# Sequence changes in a nanobody against Protein ApaG

Target, Protein ApaG: MNSTTTQGVTVSVSTSYLSEYSSPNQEHFVFAYRIDIRNHSEYTVKLLRRHWHIYDANGVVREVEGEGVVGQQPTLEPGDAHQYVSGCNLKTGIGKMRGTYLMERVADGRTFEVEIPEFTLVVPFRLN

Starting nanobody, numbered sequentially along the chain: QVQLVESGGGSVQAGGSLRLSCAASGRVKKLISMAWFRQAPGKERENVAVIDGVFDYTYYAESVKGRFTISRDNAKNTVYLQMNSLKPEDTAVYYCAASTKFTFNSLSPSAFDYWGQGTQVTVSS

Predicted starting complex, target first:
């Protein structure tokens, strides 16, 4: 599990391989990632947008940018946490993701980017 | 391959309800996302609702929020669209779509690999 804190907001990531949804012989590898976002700052913040970079070991890079996370824009008071799970498809069994969340301080409307720690996506049979 | 067959379309008066079904067959255990799209005459195909089969996240086009509900029966490999409080502007051909990928909240038809033949819904005033 990887963790990074930006301006009092801690993002932690864990991953798993979803073998039941994967077809390695068809170059289709499916992973889940679980995100925990904790607000240790003194401000109430709202998650507005996410921006992902997805790297596949075949050299392909994809970007995903959009509003919210899994259809939600959570608001976190000081001390609050939010968790969600989503997924990523790769054409190889090895890759990585990194990105940012755009957050808004509710009281004054100021925005700032929160770093999502880079994390690897690796099928279990390649960890040796 | 995956085949998708829609049913449940028809004609209804404004304010009425219909329930669409989409039965998936073939290599269905790898499906992750399923969706309903619609296309009215002279208009582009638009997303109506999406369900993520791994974690059951749903989301809806603004024009249908509060009126339509997407749901899934994994045992029957079937996705449903319950359409309530129907309006004449809901008149369209409705298509079921599916993907073996997470769509990242994409509303684009290009995010979906498999498509049904469509079922007509007509709402008269």
């Amino acid at each position: 599990m990887n963790s990074t804190t930006t301006q009092g907001v801690t993002v932690s990531v864990s991953t798993s391989y979803l073998s039941e949804y994967s077809s390695p012989n068809q170059e289709h590898f499916v992973f889940a990632y679980r995100i925990d976002i904790r607000n240790h700052s003194e401000y109430t913040v709202k998650l507005l947008r996410r921006h992902w970079h997805i790297y596949d070991a075949n050299g392909v890079v994809r970007e995903v940018e959009g509003e919210g996370v899994v259809g939600q824009q959570p608001t976190l008071e000081p001390g609050d946490a939010h968790q969600y799970v989503s997924g990523c498809n790769l054409k190889t069994g090895i890759g990585k993701m990194r990105g940012t969340y755009l957050m808004e301080r509710v009281a004054d409307g100021r925005t700032f980017e929160v770093e999502i720690p880079e994390f690897t996506l690796v099928v279990p049979f390649r960890l040796n | 391959q995956v085949q998708l067959v829609e049913s449940g379309g028809g004609s209804v008066q404004a304010g009425g309800s219909l329930r669409l079904s989409c039965a998936a067959s073939g290599r269905v255990k790898k499906l992750i996302s399923m969706a309903w799209f619609r296309q009215a005459p002279g208009k582009e195909r638009e997303n109506v609702a999406v369900i993520d089969g791994v974690f059951d996240y749903t989301y809806y086009a603004e024009s249908v929020k509060g009126r339509f509900t997407i749901s899934r029966d994994n045992a029957k490999n079937t996705v449903y669209l319950q359409m309530n409080s129907l309006k004449p502007e809901d008149t369209a051909v409705y298509y079921c779509a599916a993907s073996t990928k997470f769509t990242f909240n994409s509303l684009s038809p290009s995010a979906f690999d498999y498509w049904g033949q469509g079922t007509q819904v007509t709402v008269s005033s």

All structures and all effects on binding were predicted by computation rather than measured.

## Leucine in place of Lys30, valine in place of Tyr57

The starting binder was the first template. Its Lys30, in CDR1, lay against target Tyr21 and hydrogen-bonded to the backbone of Glu20 and Ser22. Its Tyr57, in CDR2, touched target Val70 and bonded to the Val85 backbone. Together, the changes were predicted to be detrimental to binding. No reliable pose emerged, possibly because neither new side chain could form those hydrogen bonds.

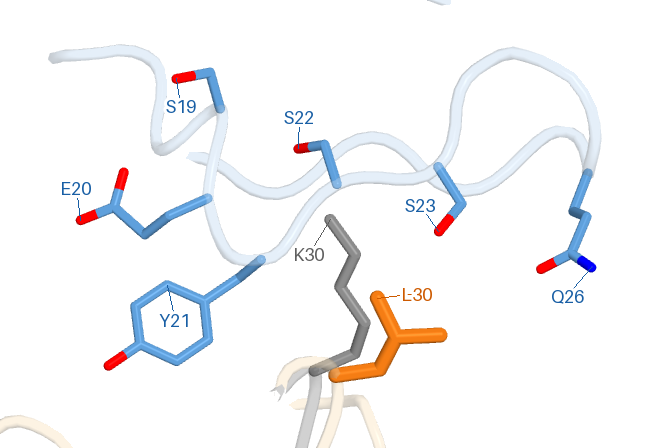
Leucine (orange) in place of Lys30 (gray), overlaid on the template's pose near target Glu20, Tyr21 and Ser22 (blue). Dashes in these pictures mark polar contacts in a single prediction; the text counts only contacts that most of the models share.

## Leucine in place of Tyr57

Binder Tyr57, which contacted target Val70 and Val85, was changed alone. The mutant was predicted to bind less strongly than the template. Its placement was uncertain, suggesting that this template relied on the tyrosine's ring or hydroxyl.

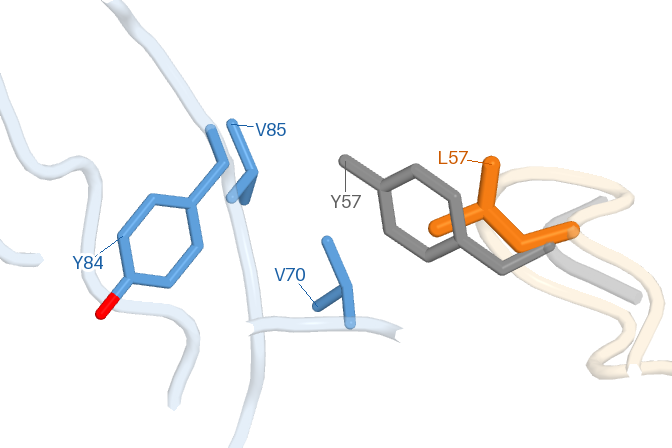
Leucine in place of Tyr57, overlaid on the template's pose near target Val70, Tyr84 and Val85.

## Glycine, arginine and valine in place of Lys29, Leu31 and Ile32

In CDR1, Lys29 and Leu31 only grazed the target around Tyr21, while Ile32 rested against target Tyr21 and Val30. Predicted recognition of the target was far poorer, with no dependable pose. A more flexible loop, a relocated charge or a shorter hydrophobic side chain could each have contributed.

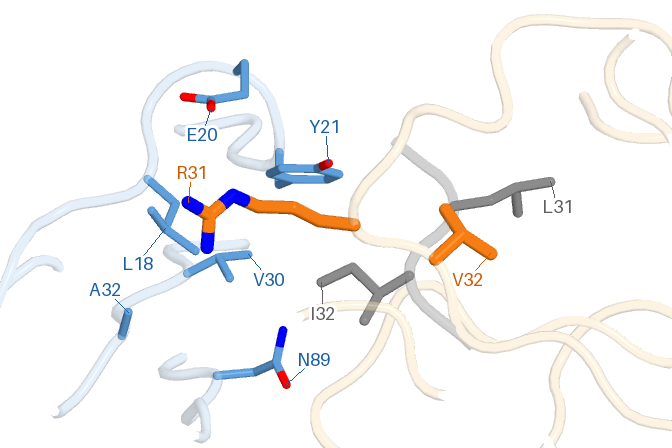
Arginine and valine in place of Leu31 and Ile32, overlaid on the template's pose near target Tyr21 and Val30.

## Glutamate in place of Phe104, methionine in place of Leu107

In CDR3, Phe104 touched target Ile54, Val64 and Cys88, and its backbone bonded to Arg50. Binder Leu107 had no stable contact. The pair was predicted to benefit binding, and this mutant became the template.

Glu104 formed a salt bridge with target Arg62 and still touched Val64, while binder Tyr59 gained contact with target Val70 and Gly71. Met107 stayed unengaged, so charge pairing was the likelier cause, although neither change was tested alone.

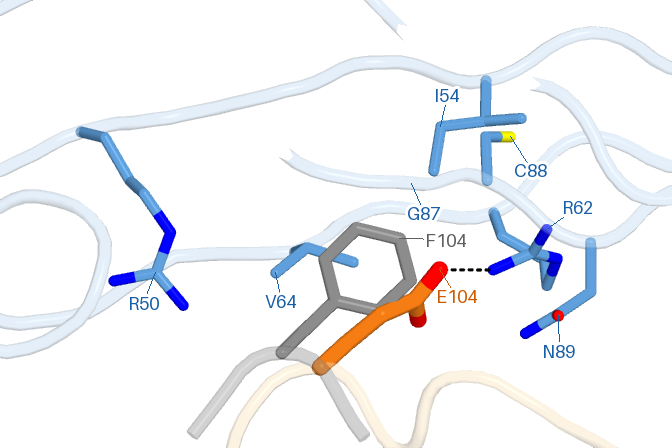
Glutamate in place of Phe104, with target Arg50, Arg62 and Val64.

## Isoleucine in place of Val54

Val54, in CDR2, lay against target Tyr21. In the prediction, the mutant bound about as strongly as the template, which was retained. Isoleucine met the same tyrosine, and its extra carbon apparently added little in this pose.

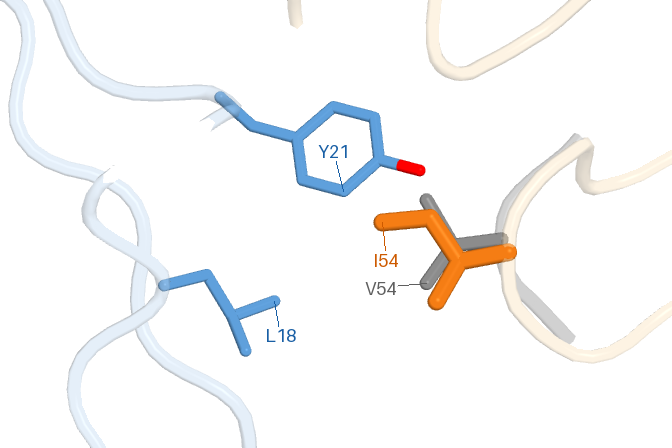
Isoleucine in place of Val54, with target Leu18 and Tyr21.

## Methionine in place of Phe55

Phe55, also in CDR2, rested on target Val85 and Ser86. Modelled recognition was far poorer in this mutant. Methionine kept only Val85. In CDR3, Phe102 lost its backbone bond to target Asn89, and Glu104 traded target Arg62 and Val64 for Arg50. A flexible chain probably could not replace the broad, rigid ring against the target's strand.

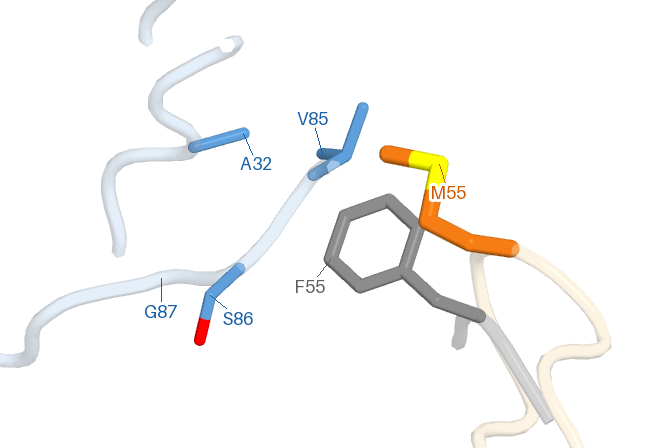
Methionine in place of Phe55, with target Ala32, Val85 and Ser86.

## Serine in place of Lys29, valine in place of Ser106

Binder Lys29 skimmed target Tyr21, and Ser106, in CDR3, had no lasting contact. Applied to this template, the changes were predicted to weaken binding. Ser29 remained marginal and Val106 found no partner, so the contacts did not explain the loss.

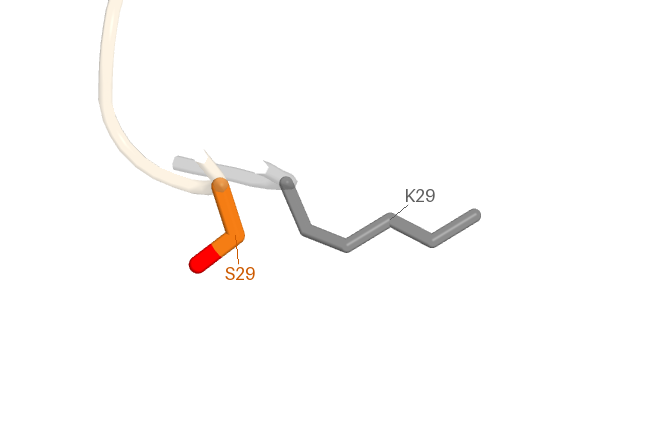
Serine in place of Lys29, with no target residue near enough to show.

## Phenylalanine, methionine and isoleucine in place of Val54, Phe102 and Glu104

Binder Val54 touched target Tyr21. Phe102 lay against target Leu18, Val30 and Gly87, and Glu104 paired with target Arg62. The mutant was expected to bind far less strongly than the template and could not be placed reliably. Losing an aromatic anchor and a salt bridge may have hurt, as may added bulk at position 54.

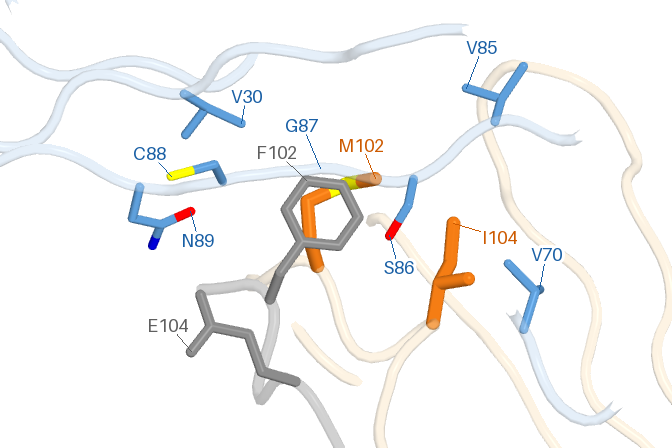
Methionine and isoleucine in place of Phe102 and Glu104, with target Val30, Val70 and Gly87.

## Serine, methionine and isoleucine in place of Lys29, Gly53 and Val54

Binder Val54 rested on target Tyr21, which Lys29 only brushed, and Gly53 had no steady partner. Predicted recognition was better, and all three changes were carried forward.

The pose shifted, and binder Ile54 reached target Leu18 as well as Tyr21. Binder Leu31, Asp52 and Phe55 gained contacts with target Tyr21, Val85 and Ala32, respectively, while Lys30, Ile32 and Phe55 lost target Ser22, Val30 and Ser86. Ser29 and Met53 made little or no contact. Since isoleucine alone had been neutral, the gain probably involved one or both of them, perhaps through loop shape.

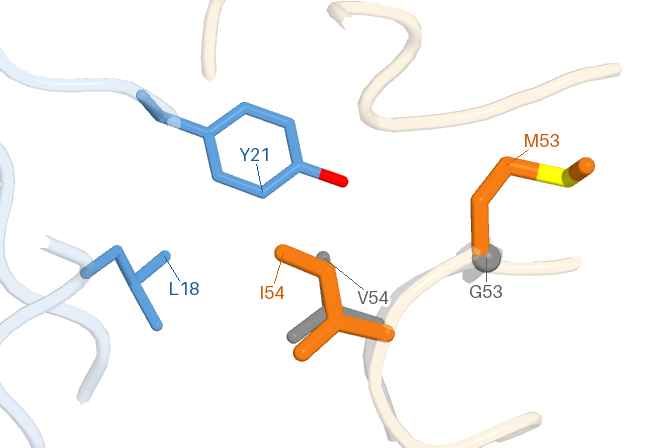
Isoleucine and methionine in place of Val54 and Gly53, near target Leu18 and Tyr21, with the old binder overlaid on the new pose.

## Glutamate in place of Tyr59

Tyr59, in CDR2, touched target Val70, Gln72 and Tyr84 and bonded to the Val85 backbone. The change was predicted to be neutral for binding and was not kept. Glutamate touched target Val70 and bonded to the Gly71 backbone. The pose shifted, restoring some earlier contacts at the cost of newer ones, apparently an even exchange.

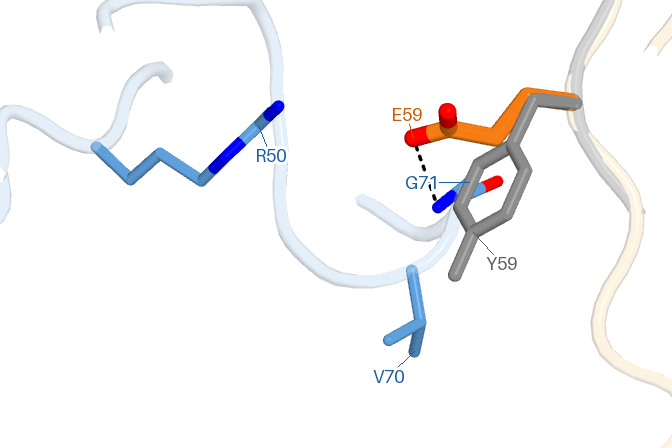
Glutamate in place of Tyr59, near target Arg50, Val70 and Gly71, with the old binder overlaid on the new pose.

## Valine in place of Ser106

Binder Ser106 still lacked a stable contact. The mutant was predicted to bind more strongly than the template and replaced it. Valine settled against target Val70, a hydrophobic pairing that plausibly explained the gain. It had found no partner in the earlier double mutant, so its value probably depended on the shifted pose.

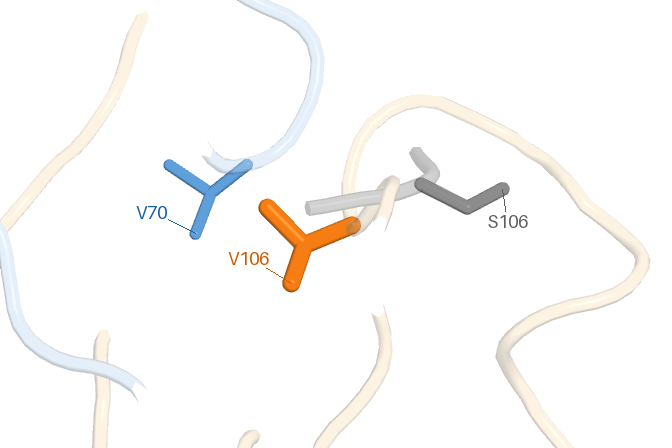
Valine in place of Ser106, near target Val70, with the old binder overlaid on the new pose.

## Methionine, leucine and proline in place of Ile54, Phe102 and Glu104

Binder Ile54 touched target Leu18 and Tyr21, and Phe102 covered target Leu18, Val30, Ser86 and Gly87. Glu104 now had a salt bridge to target Arg50 and a backbone bond to Gly71. Computed recognition was far poorer.

Met54 exchanged target Tyr21 for Val85, and Leu102 kept only target Val30 and Gly87. Pro104 made backbone bonds with target Val70 and Gly71 but no salt bridge. The lost ring and charge were plausible causes, though no change was isolated.

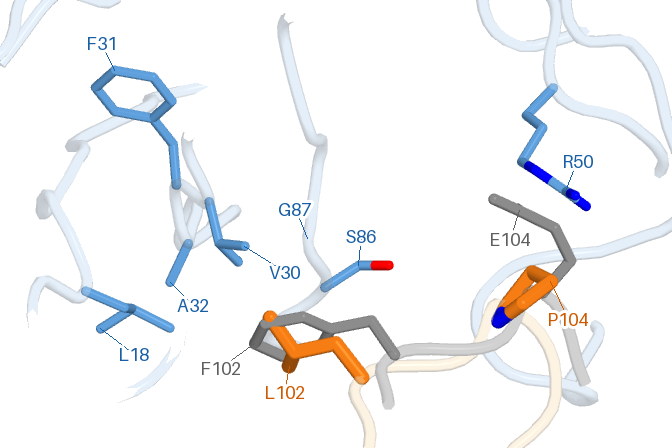
Leucine and proline in place of Phe102 and Glu104, with target Leu18, Val30, Arg50 and Gly87.

## Aspartate in place of Asn105

Asn105, in CDR3, lay against target Gly71. Aspartate was predicted to be detrimental to binding. It lost that contact, although binder Glu104 gained a hydrogen bond to target Ser86. A carboxylate is costlier to remove from water than an amide, which may have kept it off this uncharged patch.

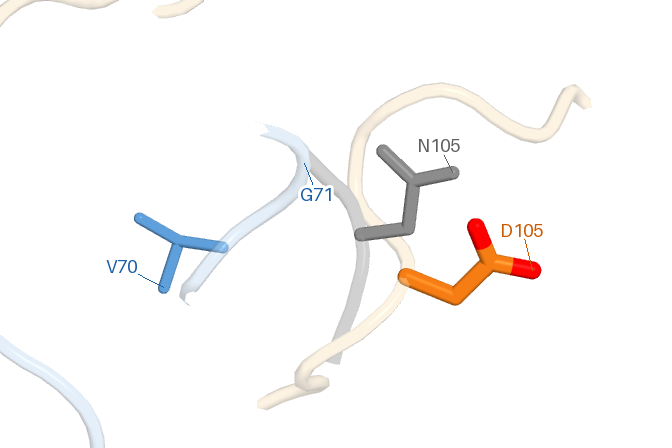
Aspartate in place of Asn105, with target Val70 and Gly71.

## Valine in place of Tyr57

By this stage, binder Tyr57 lay against target Arg34, Gln83, Tyr84 and Val85, without its original hydrogen bond. The mutant was modelled as binding more strongly and became the template.

Valine kept all those partners but Tyr84. Binder Phe55 reached target Ser14 and Thr15, and the Lys30 backbone bonded to target Tyr21, while binder Ile54 and Tyr59 shed some contacts. The smaller side chain may have let CDR2 settle against the strands, whereas the starting pose had apparently needed tyrosine.

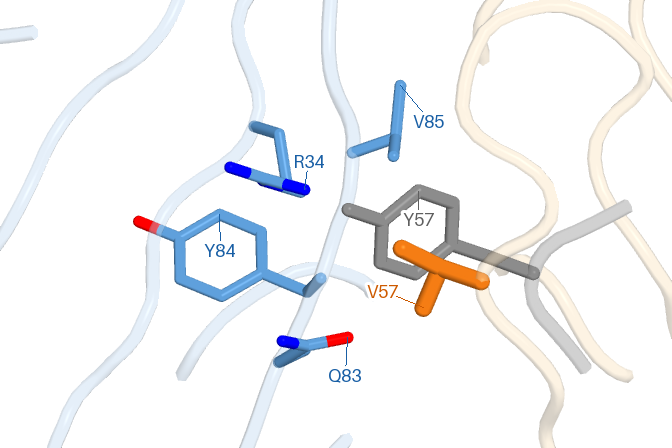
Valine in place of Tyr57, with target Arg34, Gln83, Tyr84 and Val85.

## Asparagine in place of Leu31, alanine in place of Ile54

The backbone of binder Leu31 bonded to target Tyr21, and binder Ile54 touched target Leu18 and Ala32. Predicted recognition was poorer, despite new contacts elsewhere. Asn31 preserved the bond, but Ala54 scarcely reached either partner. Lost hydrophobic packing was the likelier cause, though asparagine could not be excluded.

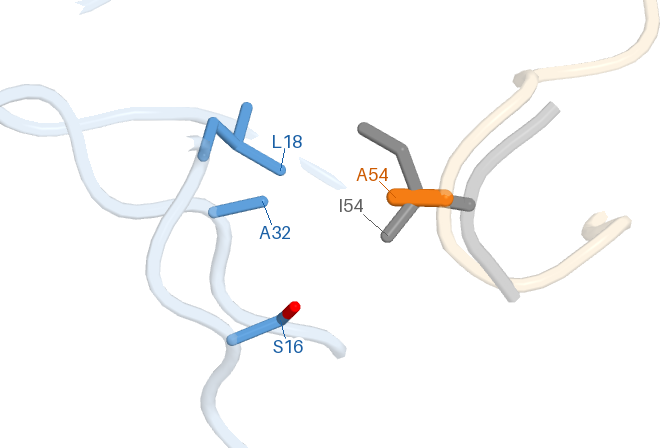
Alanine in place of Ile54, with target Ser16, Leu18 and Ala32.

## Glycine in place of Asp56

Asp56, in CDR2, had no persistent target contact. Glycine was predicted to be neutral for binding and was not adopted. It was equally unengaged, although binder Phe55 gained contact with target Ser16. The side chain at position 56 apparently mattered little.

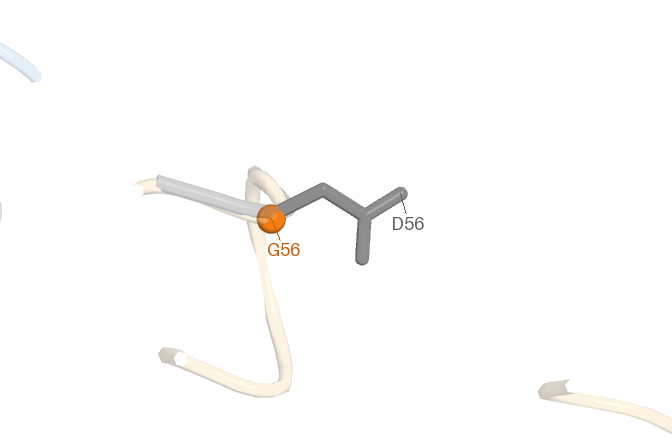
Glycine in place of Asp56, with no target residue near enough to show.

## The final design and what the predictions favored

The best design carried Ser29, Met53, Ile54, Val57, Glu104, Val106 and Met107. It had a confidently modelled interface and was predicted to bind far better than the starting nanobody.

Final sequence: QVQLVESGGGSVQAGGSLRLSCAASGRVSKLISMAWFRQAPGKERENVAVIDMIFDVTYYAESVKGRFTISRDNAKNTVYLQMNSLKPEDTAVYYCAASTKFTENVMSPSAFDYWGQGTQVTVSS

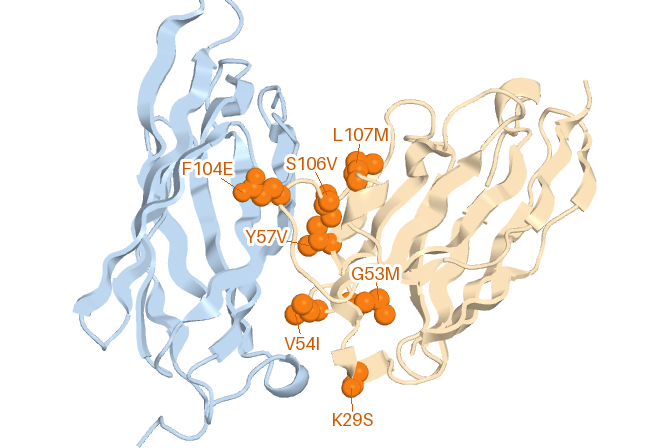
The final complex, with the target pale blue, the binder pale orange and the changed side chains as orange spheres.

The predictions favored hydrophobic packing across ApaG's strands, centred on two binder rings: Phe55 against target Ser14, Thr15, Ala32 to Arg34 and Val85, and Phe102 against target Leu18, Ala32, Ser86 and Gly87. Branched aliphatic side chains suited the surrounding positions, with Ile54 on target Leu18 and Ala32, Val57 on target Arg34, Gln83 and Val85, and Val106 on target Val70. The benefit of both valines appeared only after the pose had shifted.

At the edges, the backbones of binder Lys30 and Leu31 bonded to target Tyr21, and those of Glu104 and Val106 to target Gly71 and Val70. Glutamate was the favored residue at position 104, although its salt bridges were absent from the final model, and neutral asparagine suited position 105. Binder positions 56 and 59 each tolerated the replacement tried.

The predictions argued against methionine at binder position 55 and a negative charge at 105. Less directly, since these came only in combination, they disfavored removing the ring at 102, putting a nonpolar residue back at 104 and shortening position 54 to alanine.